Nanobody design against Regulator of nucleoside diphosphate kinase

The target was Regulator of nucleoside diphosphate kinase from Verrucomicrobiota, possibly a single domain of it.

Target sequence: MNTIQVTQNDYNTLMELLARNPGETNDEKTRQGALLSELLRADILPEAEIAPDVITLRRRARLVELESGDVLDYTLVLPQEADVSEGRISILAPLGTAMLGFRRGDVFEWTMPGGTMKLKVENVLRG

Starting nanobody (VHH), numbered sequentially along the chain: QVQLQESGGGLVQPGGSLRLSCAASGTTFLSFFMGWYRQAPGKERELVASITMSGRANYAESVEGRFTISRDNVKNTLYLQMNSLKPEDTAMYYCRDLTIDSWGQGTQVTVSS

The predicted pose of the binder on its target:
Amino acid sequence: MNTIQVTQNDYNTLMELLARNPGETNDEKTRQGALLSELLRADILPEAEIAPDVITLRRRARLVELESGDVLDYTLVLPQEADVSEGRISILAPLGTAMLGFRRGDVFEWTMPGGTMKLKVENVLRG
Amino acid sequence: QVQLQESGGGLVQPGGSLRLSCAASGTTFLSFFMGWYRQAPGKERELVASITMSGRANYAESVEGRFTISRDNVKNTLYLQMNSLKPEDTAMYYCRDLTIDSWGQGTQVTVSS
Repeated sequence: MNTIQVTQNDYNTLMELLARNPGETNDEKTRQGALLSELLRADILPEAEIAPDVITLRRRARLVELESGDVLDYTLVLPQEADVSEGRISILAPLGTAMLGFRRGDVFEWTMPGGTMKLKVENVLRG
Repeated sequence: QVQLQESGGGLVQPGGSLRLSCAASGTTFLSFFMGWYRQAPGKERELVASITMSGRANYAESVEGRFTISRDNVKNTLYLQMNSLKPEDTAMYYCRDLTIDSWGQGTQVTVSS
């Protein structure tokens, strides 16, 4: 449903990252397998042709959880750059992989063992 | 960068109570979605309870009514109040940040007569 849009360099980086981080738990393996499948179908585009409203590496996404109105505001980054106190989450983190490829106005479900939430992409900004 | 550190585990008699705490070092807040897991010897880790930033909680059937998860977003601390403890609750208990998939080192809870 969601189509990942990335540059060739980011695609190469993500494929290498997944190869070196195979996941240790069942949840991790499942999430990373799903991400790999989405990447294999990704649109590889020059930076200027990537849609401005799509969630991809180095972009800031403002999400609203529809039931509570809670706001989640994170920038999607590589794992080594992650720092949740600065609002940067890893693309390999559960929310990071879940939101990748969605666009402003999209509603998606994020399912974790503790529950399922509906999140709306309210805005996407360059990092 | 975020380090989760559990405390409050120990040895307790059946029917007793313990309160576990989880603090996030190196940050001023817990993330949106937090949880407690446990792992008994020879078994897989299982979700015990989870909680969102707004306080919506979910519990494993085996602990519902006996355990209460809570969070203090000002102190950046996650809690698990465990009442009416049973020998079956003996396990290593882990704090998990479900948003970013970060784990603590665990705290041992032993319920023994």

All structures here were predicted, and the binding outcomes were computed from their interfaces rather than measured.

The first mutant was S31N, in CDR1 of the binder, where Ser31 only grazed the target's Tyr74 and Val84. The swap was predicted to be neutral. Asn31 reached far enough to form a hydrogen bond with Tyr74, but a bond at the rim of an interface may do little more than replace one with water. The starting design remained the current lead.

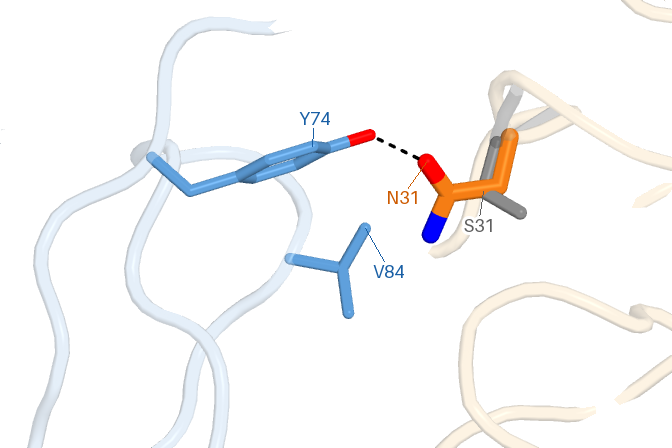
S31N beside the target's Tyr74 and Val84, with the old side chain in gray, the new one in orange and target residues in blue. Each close-up shows one of several predicted models, with close polar atoms joined by dashes; a bond that most other predictions lack is treated as absent in the text.

D101R reversed a charge in CDR3. The binder's Asp101 had formed a salt bridge with the target's Arg31 and rested against Pro94, while lying near the like-charged Glu28. Predicted affinity was far lower, and the swap was dropped. The mutant could not be placed on the target with confidence, so there were no reliable new contacts to read. A long, positive side chain next to the target's Arg31 could plausibly cause both crowding and repulsion.

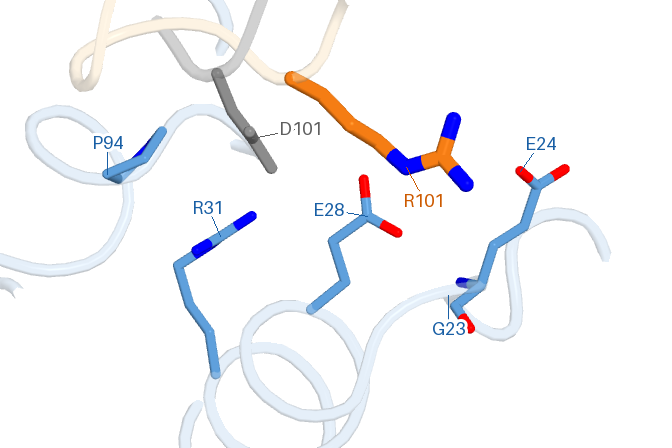
D101R laid onto the starting design's pose, with the target's Glu28, Arg31 and Pro94.

D101T replaced the same aspartate, with its bridge to the target's Arg31 and its contact with Pro94, by a small uncharged residue. This mutant was expected to be a much weaker binder and was set aside. Its position on the target was also uncertain. Threonine carries no charge, so repulsion could not account for both results. Its side chain branches close to the backbone and may have suited this part of the loop poorly.

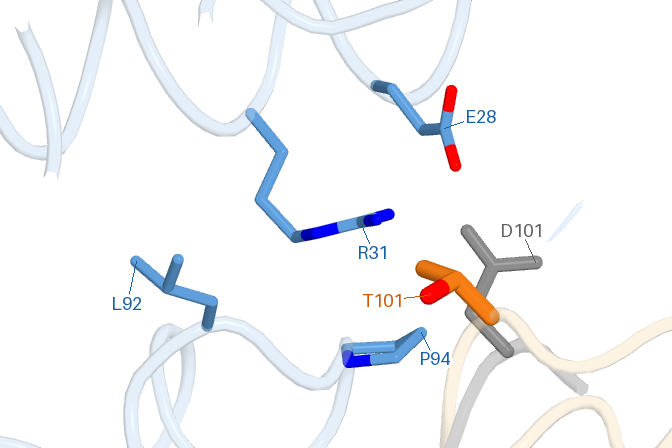
D101T laid onto the starting design's pose, with the target's Glu28, Arg31, Leu92 and Pro94.

F29W enlarged an aromatic residue in CDR1, where the binder's Phe29 had lain against the target's Val84 and Ser85. Predicted affinity was about the same, and the phenylalanine stayed. Trp29 made no consistent contact with the target. Since that loss came at no evident cost, the phenylalanine's packing had probably contributed little.

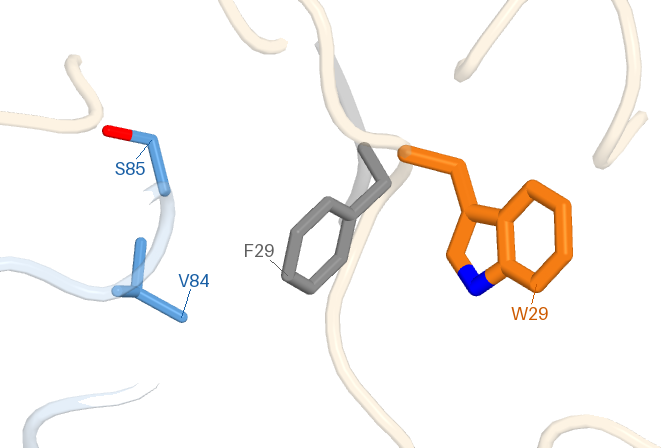
F29W with the target's Val84 and Ser85.

In CDR2, S54L put a hydrophobic side chain in place of a serine that lightly brushed the target's Ser68 and Asp70. The swap was predicted to be strongly deleterious and was not kept. No dependable model of the complex emerged. Leucine may have been too bulky and too nonpolar for a spot facing a hydroxyl and a carboxylate, though no contacts were available to confirm this.

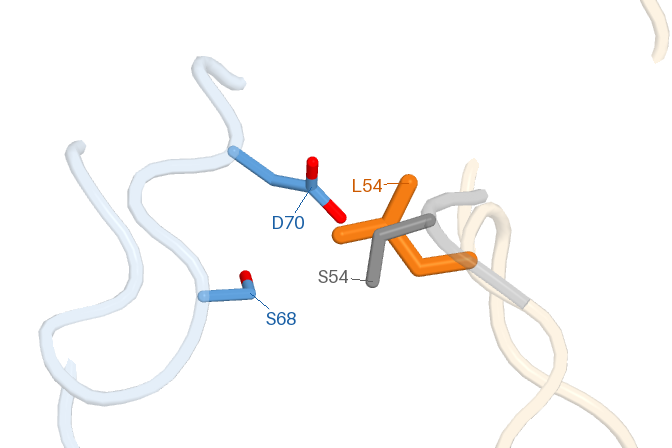
S54L with the target's Ser68 and Asp70.

I100L changed the shape of a CDR3 side chain without changing its size. The binder's Ile100 had nestled against the target's Ile89 and Ala93. The change was expected to hurt, and isoleucine was retained. Leu100 still touched Ile89 but met Val84 instead of Ala93. Both residues are hydrophobic, so the difference probably lay in how the branching fitted this patch or shaped the loop.

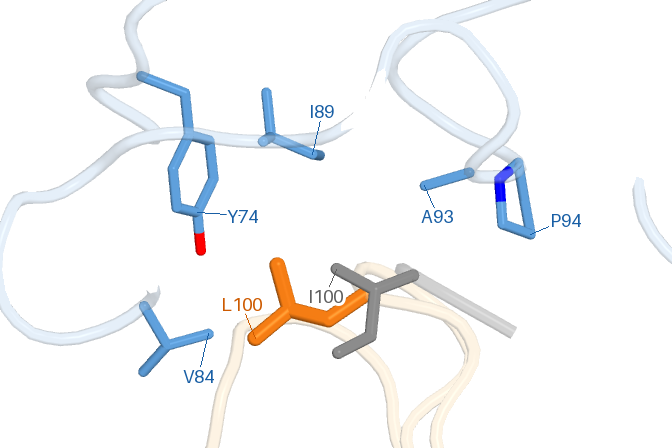
I100L among the target's Tyr74, Val84, Ile89, Ala93 and Pro94.

L98V shortened another CDR3 residue, Leu98, which had leaned on the target's Met112. Predicted affinity was lower, so the current lead was unchanged. Val98 still touched Met112, and the contacts alone did not explain the drop. A shorter side chain that branches near the backbone may simply have had less reach across this surface.

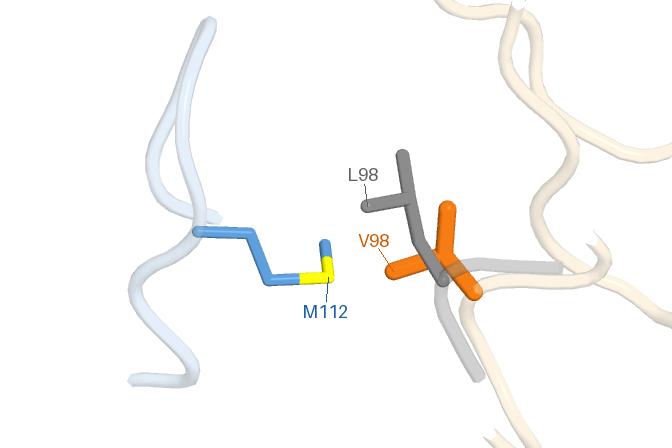
L98V with the target's Met112.

F32W was made in CDR1, where the binder's Phe32 sat against the target's Asp70, Leu72, Trp110 and Met117. The mutant was expected to bind about as well as the current lead and was not carried forward. Trp32 kept all of those partners, reached Glu65 and formed a hydrogen bond with Asp70, while the binder's Arg56 gained packing against the target's Glu67. The site evidently had room for a larger ring, but the extra contacts may have been offset by the cost of shielding acidic groups from water.

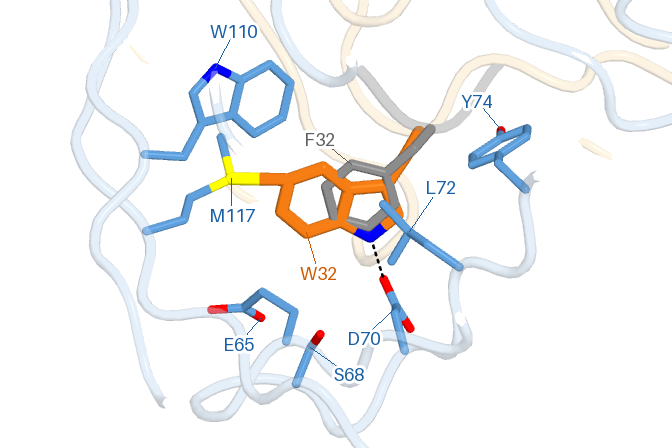
F32W with the target's Glu65, Asp70, Leu72, Trp110 and Met117.

L98Q returned to the CDR3 leucine that rested on the target's Met112, this time introducing a polar amide. The mutant was expected to be a much stronger binder and became the current lead. Gln98 formed a hydrogen bond with the backbone of the target's Pro113. Elsewhere, the binder's Thr27 came against the target's Ser85, and the binder's Phe32 traded its contact with Trp110 for the target's Leu63 and Leu95. Glutamine offers both reach and a hydrogen bond donor, a combination that leucine and valine lack. It probably anchored CDR3 to an exposed backbone carbonyl of the target.

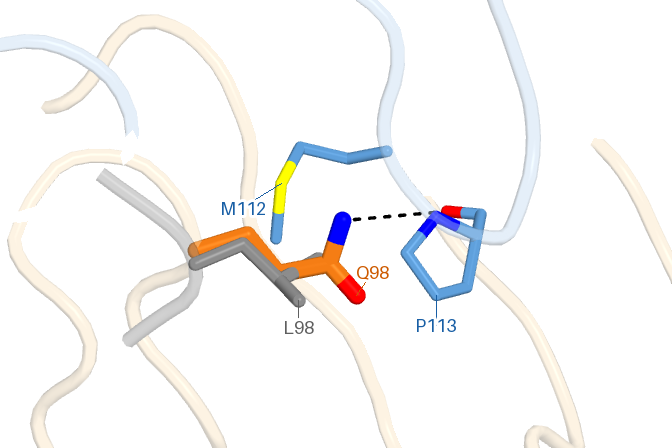
L98Q with the target's Met112 and Pro113.

On this new background, S50E added length and a negative charge in CDR2, where Ser50 had been in slight contact with the target's Pro113 and Gly114. The swap was predicted to be deleterious and was discarded. Glu50 pressed against Gly114. The binder's Phe32 gained a backbone hydrogen bond to the target's Tyr74 and regained Trp110, but lost its packing on Leu63 and Tyr74. The binder's Ser54 bonded to the target's Asp70, and its Phe29 left the target's Val84. These shifts suggested that a large, charged group against the target's loop had nudged the whole binder out of its earlier fit.

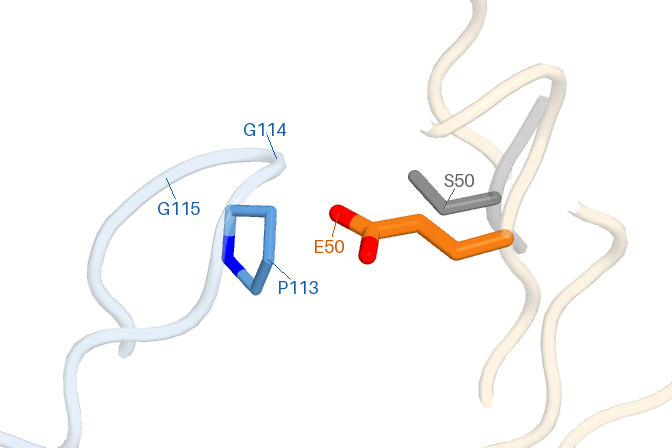
S50E with the target's Pro113, Gly114 and Gly115.

R96L removed a positive charge from the start of CDR3. In the current lead, Arg96 made only glancing contact with the target's Met112 and Pro113. The mutant was expected to be a weaker binder, and the arginine stayed. Leu96 had no stable partner on the target, although the binder's Ser50 gained a hydrogen bond to the backbone of the target's Gly114. Direct contacts did not account for the result. The arginine may have supported the shape of CDR3 or attracted acidic target residues from a distance.

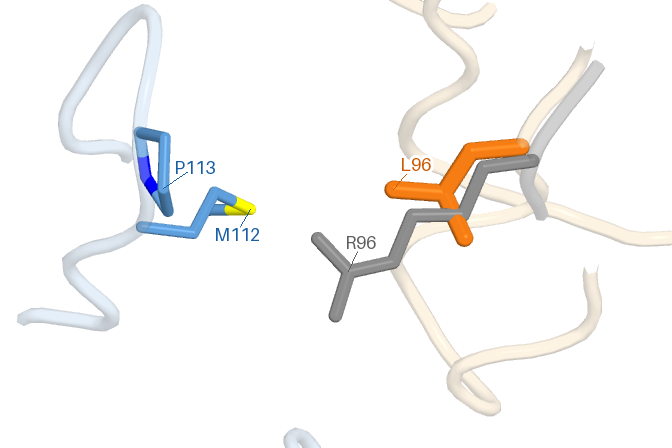
R96L with the target's Met112 and Pro113.

F29Y added a hydroxyl to the CDR1 ring that was then touching the target's Val84. Predicted affinity was higher, and this mutant, carrying F29Y/L98Q, became the current lead. Tyr29 lay against both Val84 and the target's Tyr74. The binder's Phe32 recovered its contact with the target's Trp110 while giving up Leu63 and Tyr74, and the binder's Thr27 no longer packed against the target's Ser85. The target's Asp27 now formed a salt bridge with the binder's Arg96, although it also lay near the binder's like-charged Asp101. With so many contacts moving, the gain may have come from a small resettling of the binder as much as from the tyrosine's own packing.

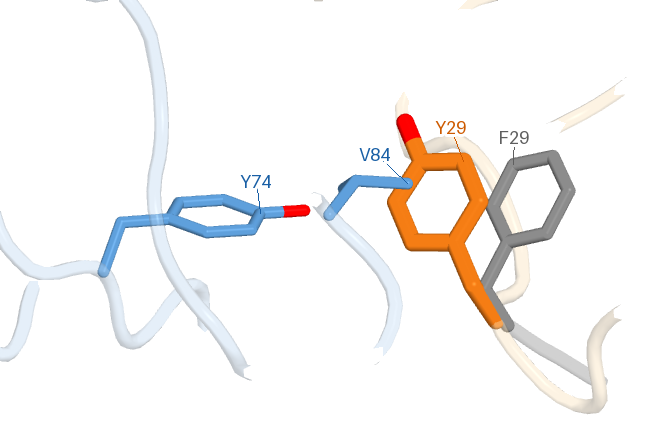
F29Y with the target's Tyr74 and Val84.

Y29W then put a larger ring in place of the tyrosine that touched the target's Tyr74 and Val84. This swap was expected to hurt and was not adopted. Trp29 held on to Val84 but lost Tyr74. The bulky indole probably fitted this edge of the interface less comfortably, consistent with its earlier failure to improve on phenylalanine.

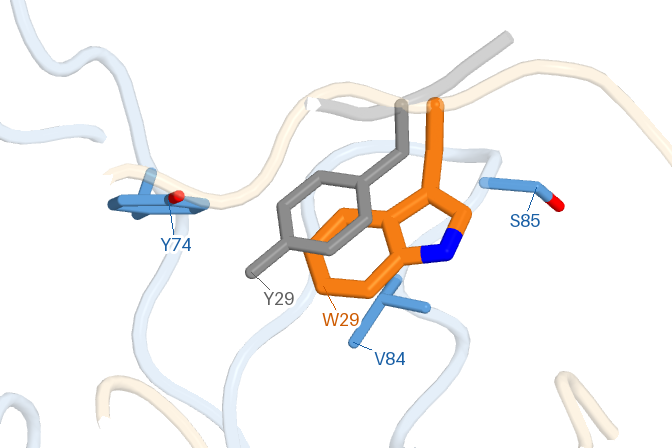
Y29W with the target's Tyr74, Val84 and Ser85.

Y29P exchanged the same tyrosine, and its packing on the target's Tyr74 and Val84, for a compact, rigid residue. The change was predicted to be neutral, leaving the current lead in place. Pro29 touched the target's Ser85 instead. The binder's Ser54 gained a hydrogen bond to the target's Asp70, its Thr27 lost one to the target's Ser85, and its Asp101 was no longer near the target's Asp27. These changes may have balanced out. Contact between position 29 and the target's Tyr74 was apparently dispensable, so its loss alone was unlikely to explain the tryptophan result.

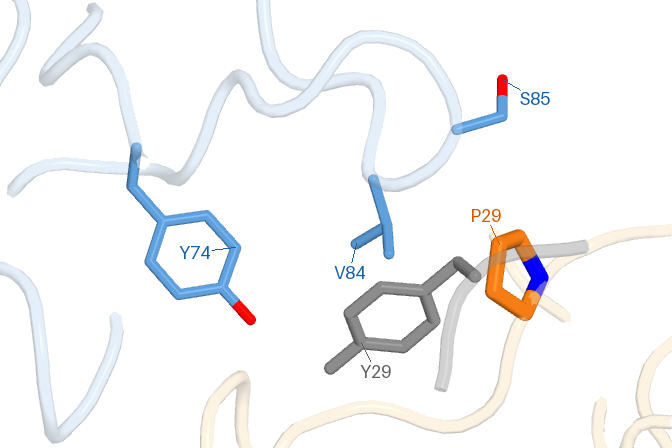
Y29P with the target's Tyr74, Val84 and Ser85.

R96M placed a long, uncharged side chain in CDR3. By this stage the binder's Arg96 formed a salt bridge with the target's Asp27, while also lying near the target's positive Arg31. Predicted affinity was lower, and the swap was dropped. Met96 found no lasting contact, and the binder's Asp101 also moved away from the target's Asp27. Leucine and methionine had now both fallen short of arginine, suggesting that its charged end mattered. The bridge itself was probably only part of the reason, since leucine had been unfavorable before that bridge appeared.

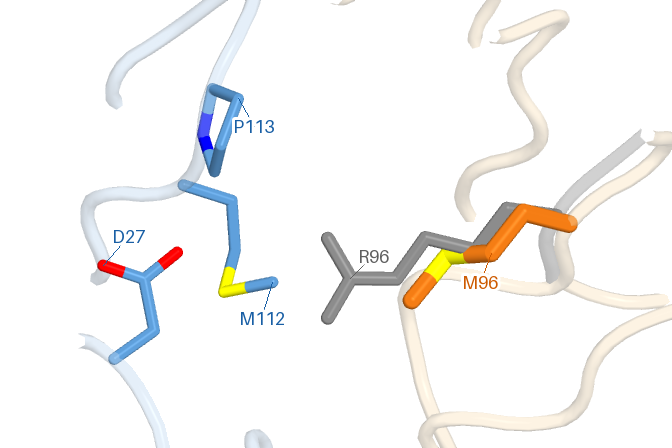
R96M with the target's Asp27, Met112 and Pro113.

Y29V put a small hydrophobic residue where the binder's Tyr29 met the target's Tyr74 and Val84. The mutant was expected to be neither a stronger nor a weaker binder, and tyrosine was kept. Val29 touched Val84 and Ser85. The binder's Thr27 now used its backbone to bond to the target's Ser85, and the binder's Ser54 bonded to the target's Asp70. The target's Asp27 lost both its salt bridge to the binder's Arg96 and its proximity to the binder's Asp101. As with proline, the surrounding contacts seemed able to compensate for a smaller residue.

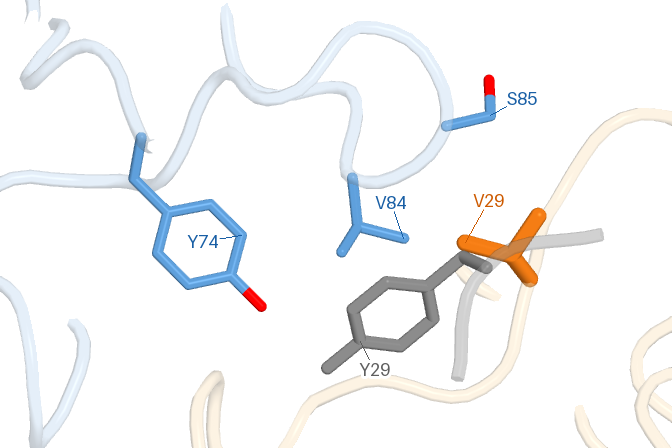
Y29V with the target's Tyr74, Val84 and Ser85.

Q98L restored the original CDR3 leucine in place of the glutamine that bonded to the backbone of the target's Pro113. The reversion was predicted to be strongly deleterious, so Gln98 stayed. Leu98 went back to resting on the target's Met112 and could not make the hydrogen bond. Glutamine had now been strongly favored with either phenylalanine or tyrosine at binder position 29, which supported the idea that this bond was an important anchor.

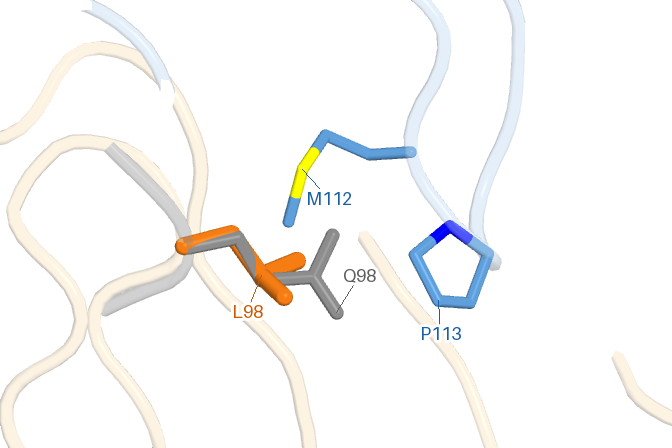
Q98L with the target's Met112 and Pro113.

D101G removed the side chain of the binder's Asp101, which bridged to the target's Arg31, touched Pro94 and lay near the like-charged Asp27. The swap was predicted to be beneficial and joined F29Y/L98Q in the current lead. Gly101 only skimmed the target's Glu28 and Pro94. Elsewhere, the binder's Arg96 gained a salt bridge with Glu28, its Gln98 packed against the target's Met112, and its framework Glu44 formed a hydrogen bond with the target's Asn26. Glycine probably relieved repulsion from the target's acidic residues while giving CDR3 freedom to settle. Arginine and threonine had also removed the negative charge, but both add bulk and neither offers that flexibility. They had been tried in the starting design, however, so the different background may also have mattered.

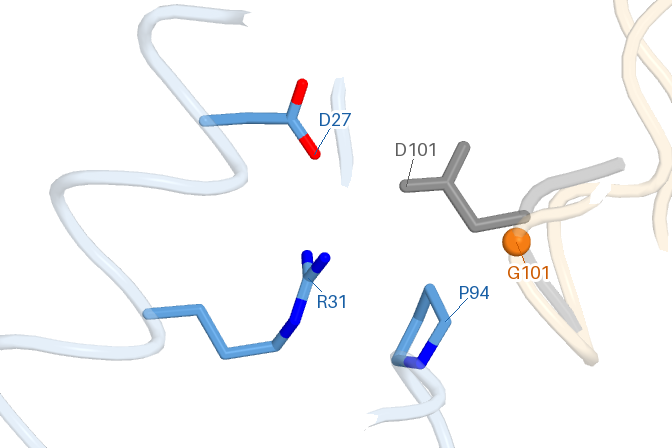
D101G with the target's Asp27, Arg31 and Pro94.

S50K introduced a long, positive side chain in CDR2, where the binder's Ser50 now formed a hydrogen bond with the backbone of the target's Gly114. This mutant was expected to be a far weaker binder and was not kept. It gave no trustworthy arrangement on the target. Since glutamate had also been unfavorable here, the likely problem was fitting any long, charged residue against this loop, whatever the sign of its charge.

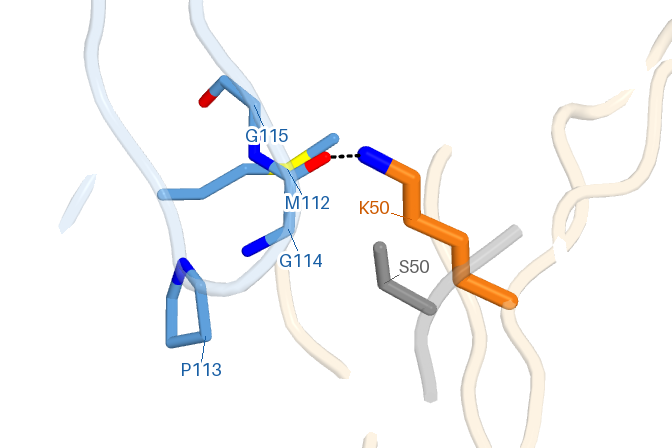
S50K with the target's Met112, Pro113, Gly114 and Gly115.

The best design overall was F29Y/L98Q/D101G. Its predicted affinity was far higher than that of the starting nanobody, and its interface was modelled with confidence.

Final sequence: QVQLQESGGGLVQPGGSLRLSCAASGTTYLSFFMGWYRQAPGKERELVASITMSGRANYAESVEGRFTISRDNVKNTLYLQMNSLKPEDTAMYYCRDQTIGSWGQGTQVTVSS

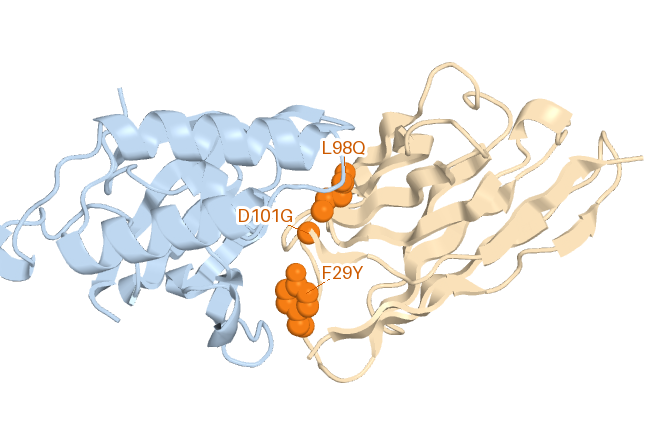
The whole final complex, with the target in pale blue, the binder in pale orange and the side chains that differ from the start as orange spheres.

Taken together, the predictions favored a binder that paired hydrophobic packing with hydrogen bonds to the target's backbone. The clearest preference was for glutamine at binder position 98, reaching the backbone of the target's Pro113, over leucine or valine. Nearby, a small serine at binder position 50 suited the target's Gly114. Aromatic residues at binder positions 32 and 33 covered the target's Trp110 and Met117, with phenylalanine and tryptophan about equal at 32. Isoleucine was preferred to leucine at binder position 100, against the target's Val84 and Ile89. The binder's Phe33, its Thr99 against the target's Leu95, and its Arg56 bridging to the target's Glu65 and Glu67 were part of the final interface but were never varied.

Facing the target's acidic Asp27 and Glu28, the predictions favored arginine at binder position 96 and glycine at 101. Binder position 29 was more forgiving, with tyrosine ahead of phenylalanine and tryptophan but roughly matched by proline and valine. The choices to avoid were long charged residues at binder position 50, leucine at 54, hydrophobic replacements at 96 and 98, and, at least in the starting background, arginine or threonine at 101. Extra contacts at binder positions 31 and 32 brought no predicted gain by themselves.